# A nanobody against the Ig-like domain of a cytochrome c-type biogenesis protein H

A lone arginine stands beside a largely hydrophobic patch of strands and loops on the target, a cytochrome c-type biogenesis protein H Ig-like domain-containing protein from unclassified Elusimicrobiota. A nanobody directed at this patch was mutated stepwise, each mutant being compared with the baseline, the best design so far. All structures and effects on binding were computed from predicted complexes rather than measured.

Target sequence: MRARALACLAAALFAGACVPSSESAKLRVQGAITAAPHLQRKAEQSDFVLLIVAMNAGGVPVAVRRVLHPKLPLDYALTEEDLVLPGPVRGPLTVKVHASTHGQAGITTHGDLGGTHPGPVDTEAREVNIVIDREF

Starting nanobody: QVQLVESGGGLVQPGGSLRLSCAASGFTLSDYVVNWYRQVPGQGLEWVTSIIGDGFTFYADSVKGRFTVSRDNPKSTVSLQMNSLKPEDTGVYYCMAFRGGKRRTVHWGQGTQVTVSS

Numbering is sequential along each chain, not by antibody convention. At the outset, the binder's F58 lay against target V53, P61, V64 and A105, and its F56 against L51, G103 and the arginine, R66. Binder W47 covered target V60 and P61, while F98 in CDR3 followed the target loop from L83 to P86.

## CDR2 and the flanking loops

The first mutant combined V to L at position 33, I to Y at 52, F to Y at 58 and R to S at 104, and was predicted to perform far worse than the baseline. V33, I52 and F58 had together covered target V84 and the surface around V64, while R104 lay at the margin. The mutant could not be placed reliably, and no single mutation could be blamed.

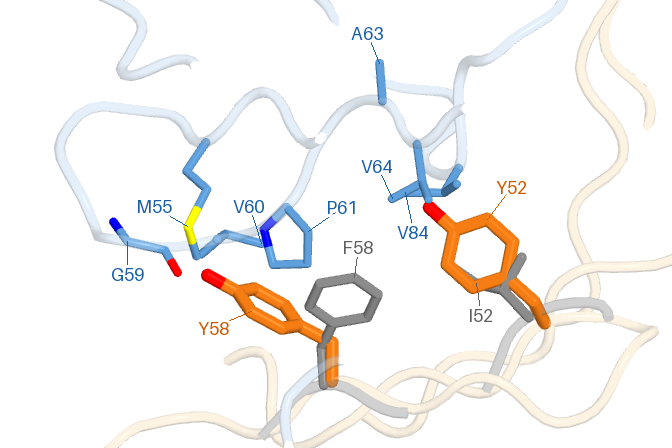
F58Y and I52Y laid onto the earlier pose near target P61, V64 and V84, with old side chains gray, new ones orange and target residues blue. Only one of the repeated predictions is pictured each time, with dashes for its possible hydrogen bonds; the text follows the consensus of the predictions, so the two can differ.

For F to D at position 56, the computed verdict was unfavorable. A ring resting on target L51, R66 and G103 gave way to a short acid, and no dependable pose remained. The chance of pairing with R66 apparently did not compensate for the lost packing.

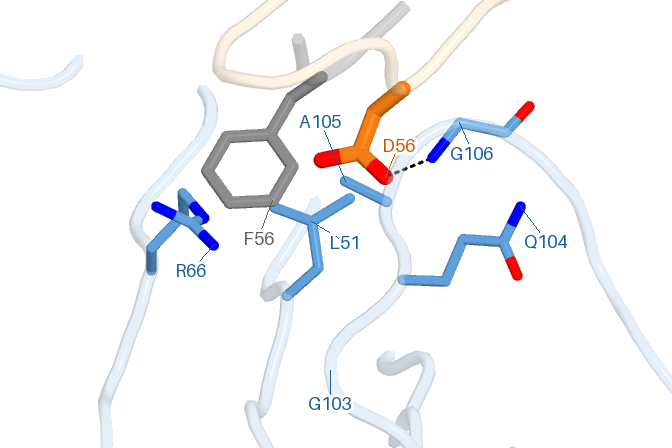
F56D with target L51, R66 and G103.

With F to S at position 58, the binder was expected to bind far less strongly. Serine could hardly cover target V53, P61, V64 and A105 as the ring had, and the binding mode became uncertain, suggesting that F58 was an anchor.

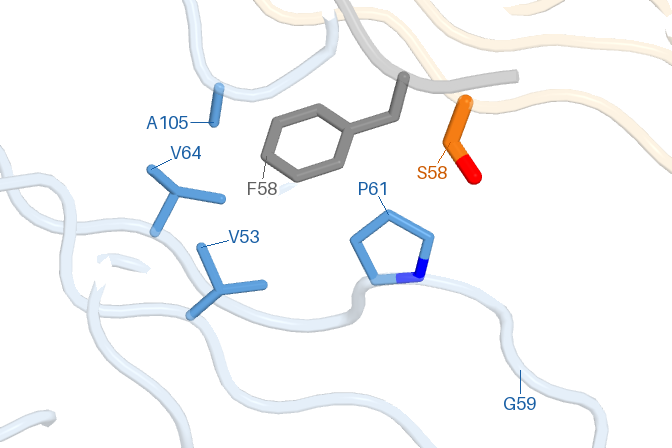
F58S with target V53, P61, V64 and A105.

G to S at position 55 left the target held about equally tightly in the prediction. Glycine had only grazed target Q104, and serine brushed A105 as well, consistent with a peripheral position.

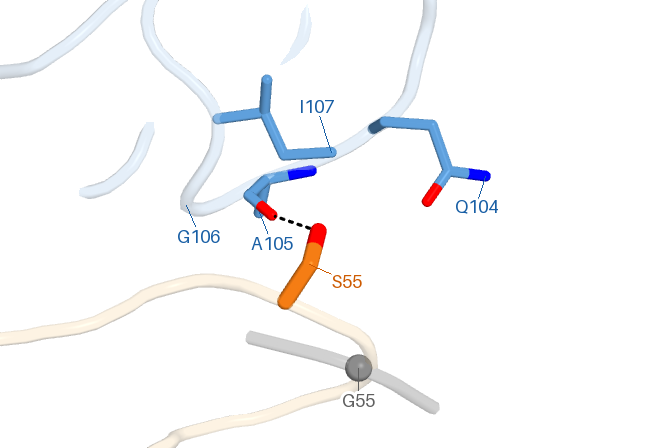
G55S with target Q104 and A105.

In the modelled complex, F to L at position 58 bound less favorably than the baseline. Leucine preserved hydrophobicity and cost less than serine, yet it too gave no settled pose. The surface around target P61 and V64 seemed to need the breadth of a flat ring.

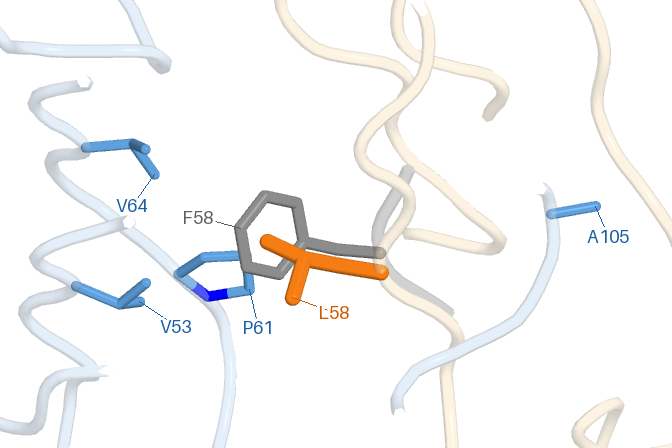
F58L with target V53, P61, V64 and A105.

The computed call for F to K at position 98 was a loss. Phenylalanine had lain along target L83, V84, L85 and P86, whereas the lysine mutant found no convincing placement. That nonpolar loop probably offered little to stabilize a charge.

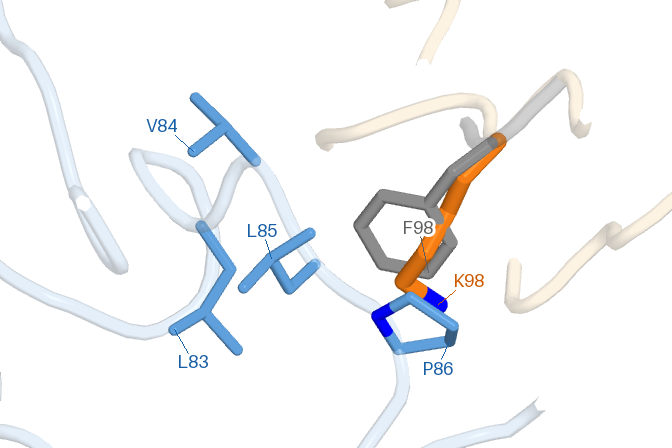
F98K laid onto the earlier pose beside target L83 to P86.

The mutant with T to I at position 57 was predicted to perform on a par with the baseline. Its main chain still formed a hydrogen bond to the target backbone, at A105 instead of G106, which may explain why the side chain mattered little here.

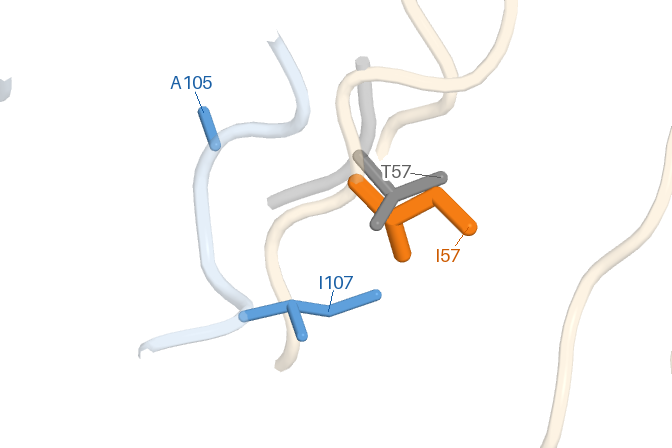
T57I with target A105 and I107.

For G to E at position 55, F to I at 58, G to E at 101 and R to L at 104 together, the predicted verdict was strongly unfavorable. No reliable pose emerged. Of the replaced residues only F58 had been firmly packed, making its loss the likeliest cause, although the mutations were not separated.

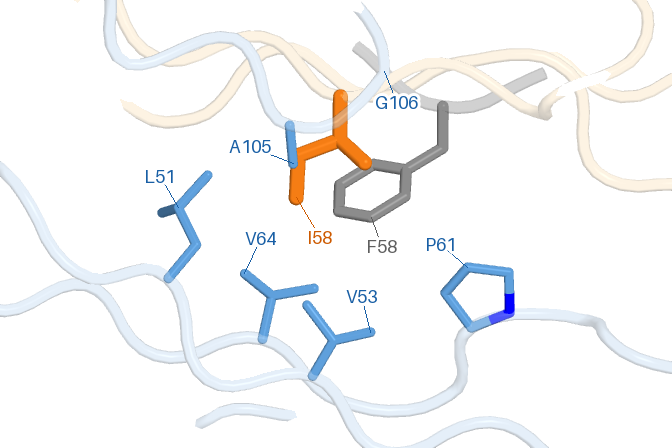
F58I with target V53, P61, V64 and A105.

## The surface around target V84 and R66

With S to L at position 50, the binder was expected to bind far more strongly, and this mutant became the baseline. Serine had made no lasting contact, whereas leucine reached both target P61 and V84, plausibly filling a hydrophobic gap between them. Binder I52 lost its contact with V84, while D54 gained packing and a salt bridge with target R66.

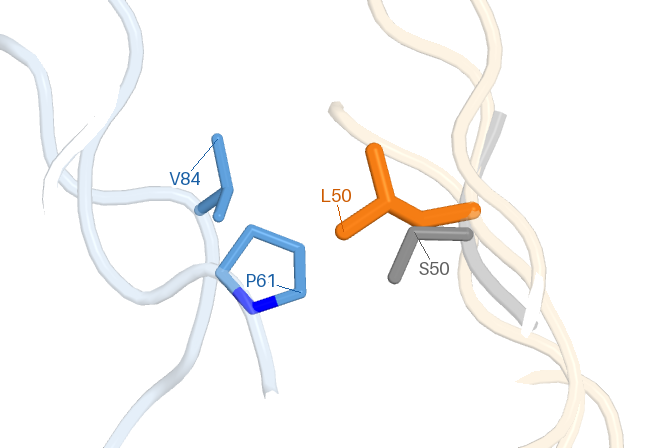
S50L with target P61 and V84.

On adoption of V to H at position 33, in CDR1, the target was predicted to be held more tightly, and the mutation was carried forward. Both residues packed against target V84, so the contacts did not explain the gain.

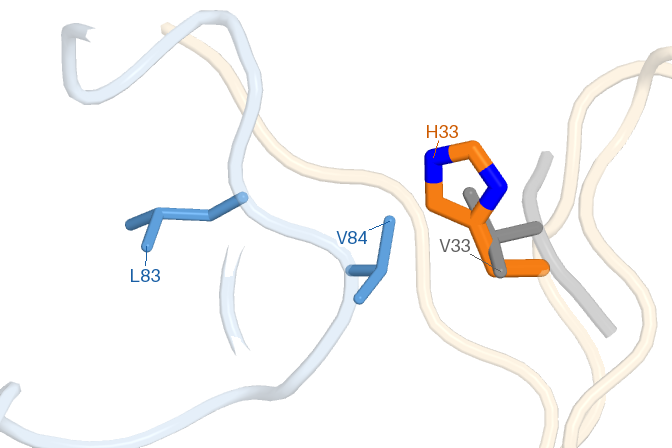
V33H with target L83 and V84.

Modelled on this new baseline, F to D at position 56 again bound less favorably. This time aspartate formed a salt bridge with target R66 and kept contact with L51, but the ring's contacts with V49, G103, Q104 and A105 disappeared. The ion pair seemed insufficient to replace them in this setting.

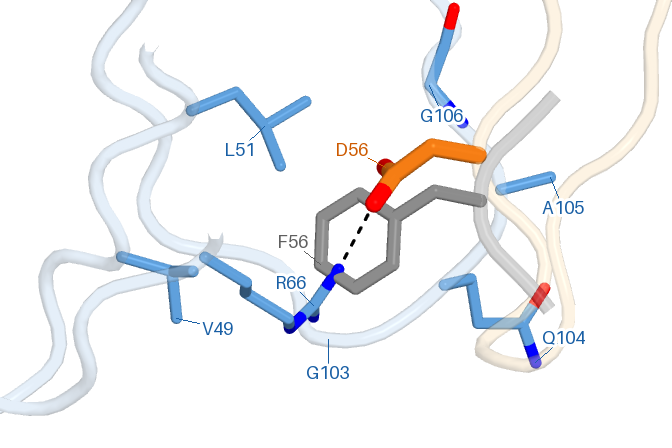
F56D with target V49, L51, R66 and G103 to A105.

The predicted call for K to P at position 102, in CDR3, was essentially no change. Neither residue engaged the target consistently, and H33 with K102 remained the baseline.

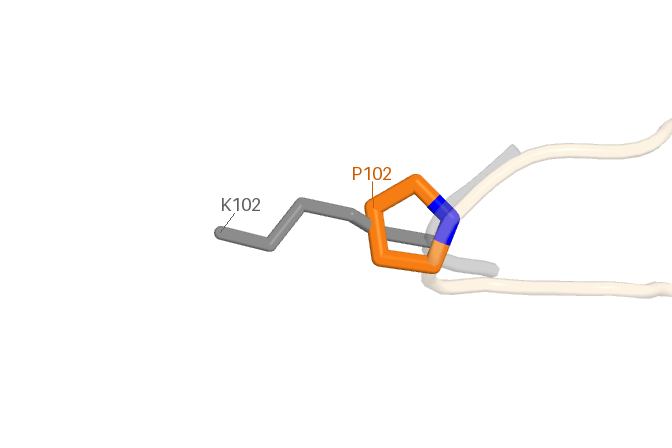
K102P, with no target residue close enough to be drawn.

The mutant with H to F at position 33 was predicted to perform worse than the baseline. Phenylalanine still met target V84, but binder N35 lost its hydrogen bond to the V84 backbone, and F98 lost contact with target L83. The larger, nonpolar ring may have displaced its neighbors.

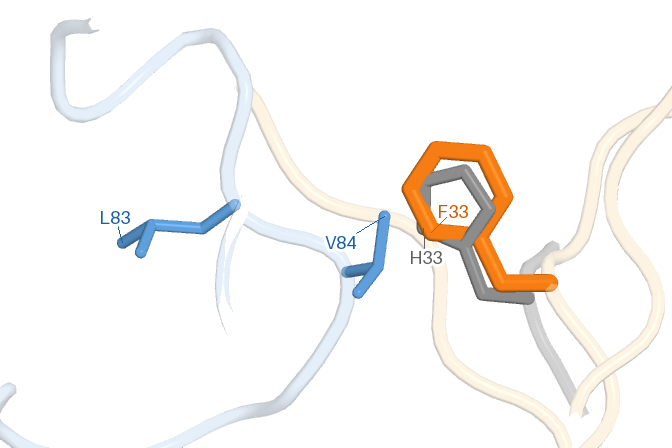
H33F with target L83 and V84.

## CDR3 and the rim of the interface

For G to V at position 100, the computed verdict was favorable, and the mutant became the baseline. Glycine had made no persistent contact, while valine packed against target E81 and L83, probably extending the nonpolar surface begun by binder F98.

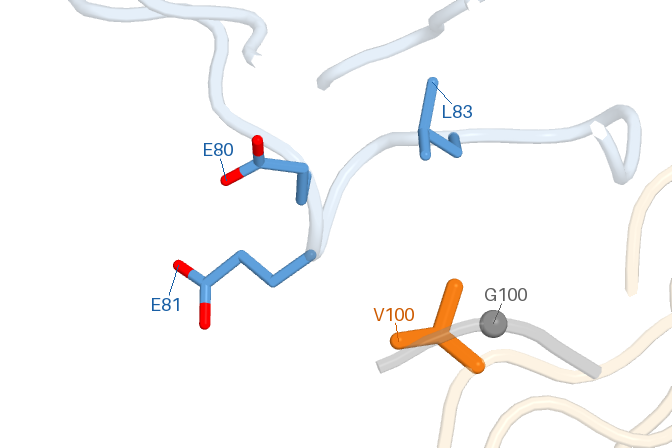
G100V with target E80, E81 and L83.

With G to R at position 101, the binder was expected to bind about as strongly as before, and the mutation was set aside. Despite the nearby target E81, arginine made no more of a stable contact than glycine had.

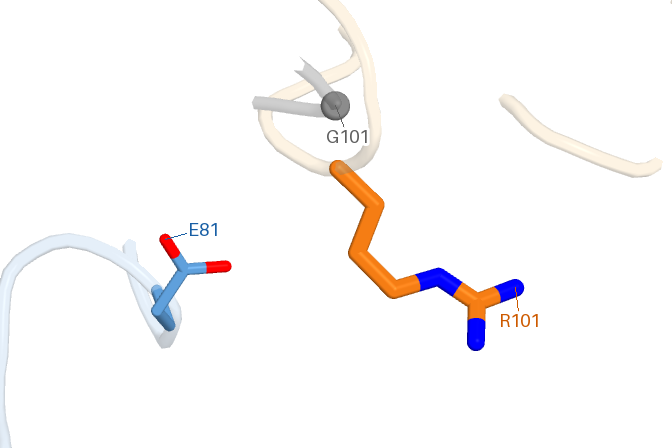
G101R near target E81.

When D to E at position 54, F to D at 56, G to R at 101 and V to T at 106 were combined, the target was predicted to be held more tightly, and all were carried forward. The salt bridge to target R66 passed from binder position 54 to D56, which retained contact with L51, while E54 still packed on R66. R101 remained unengaged, T106 only skimmed target P86 where valine had packed, and F58 lost target A105.

Since D56 alone had twice been unfavorable, its surroundings evidently mattered. Lengthening the acid at 54 may have eased competition for R66, but no mutant isolated that effect.

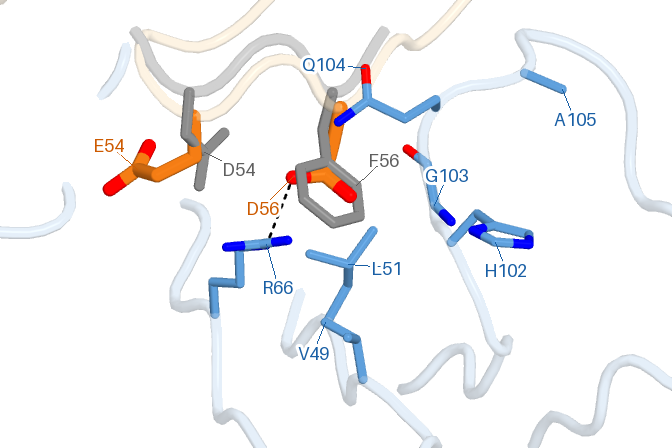
F56D and D54E with target V49, L51 and R66.

Modelled on this baseline, T to I at position 57 bound less favorably. Threonine now hydrogen-bonded to the backbone of target G106, whereas isoleucine could do so only through its main chain. The hydroxyl may have acquired a role that it lacked when the same mutation was neutral.

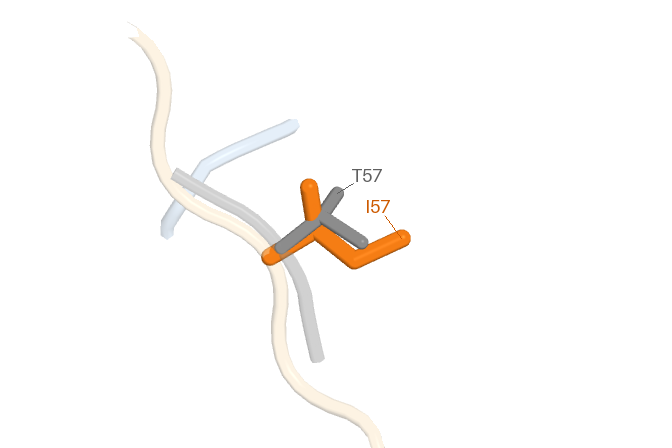
T57I, with the old binder laid onto the new pose and no target residue close enough to be drawn.

The computed call for L to F at position 50, G to S at 55, D to F at 56 and R to K at 104 together was a large loss. F50 still met target P61 and V84, F56 exchanged the R66 salt bridge for wider packing, and S55 and K104 stayed marginal. Binder I52 gained target V64 and V84, but N35 lost its hydrogen bond to V84, and E54 left R66. Crowding by F50 was one possible cause, since F56 had served earlier baselines well, but it was not tested alone.

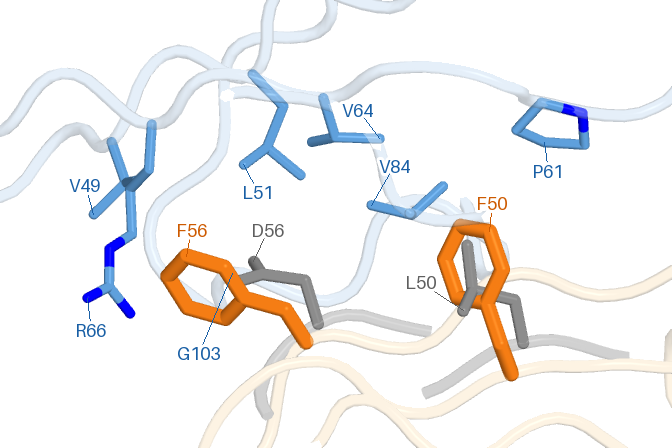
D56F and L50F with target L51, P61, R66 and V84.

## The assembled interface

The best design carried H33, L50, E54, D56, V100, R101 and T106. It was predicted to bind far better than the starting nanobody, with a confidently modelled interface.

Final nanobody: QVQLVESGGGLVQPGGSLRLSCAASGFTLSDYHVNWYRQVPGQGLEWVTLIIGEGDTFYADSVKGRFTVSRDNPKSTVSLQMNSLKPEDTGVYYCMAFRVRKRRTTHWGQGTQVTVSS

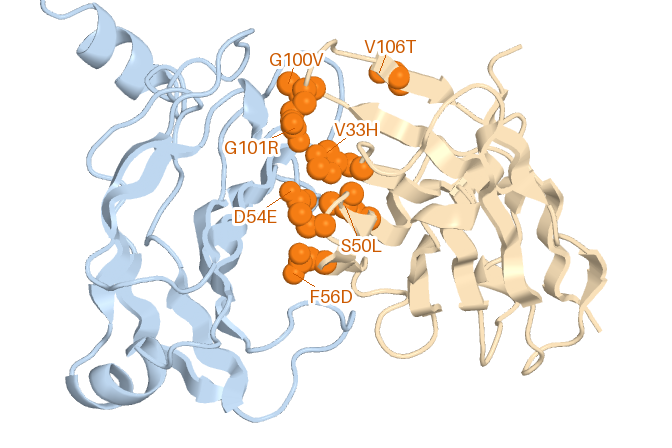
The final complex, with the target pale blue, the binder pale orange and side chains that differ from the start shown as orange spheres.

The predictions favored a hydrophobic core on the binder: phenylalanine at 58 over target V53, P61 and V64, leucine at 50 between target P61 and V84, and phenylalanine at 98 along target L83 to P86. Binder W47 and M96 flanked this core, and valine at 100 extended it toward target E81 and L83. Around the core they favored polar residues, with histidine at 33 against target V84, and N35 and T57 bonding to the target backbone at V84 and G106.

Facing target L51 and R66, binder position 56 was best left aromatic unless aspartate arrived with E54 and its other accompanying mutations. Single mutations at 55, 101 and 102 made little predicted difference. The changes to avoid were a smaller side chain at 58, lysine at 98, phenylalanine at 33, isoleucine at 57 in the final setting and, more tentatively, a residue bulkier than leucine at 50.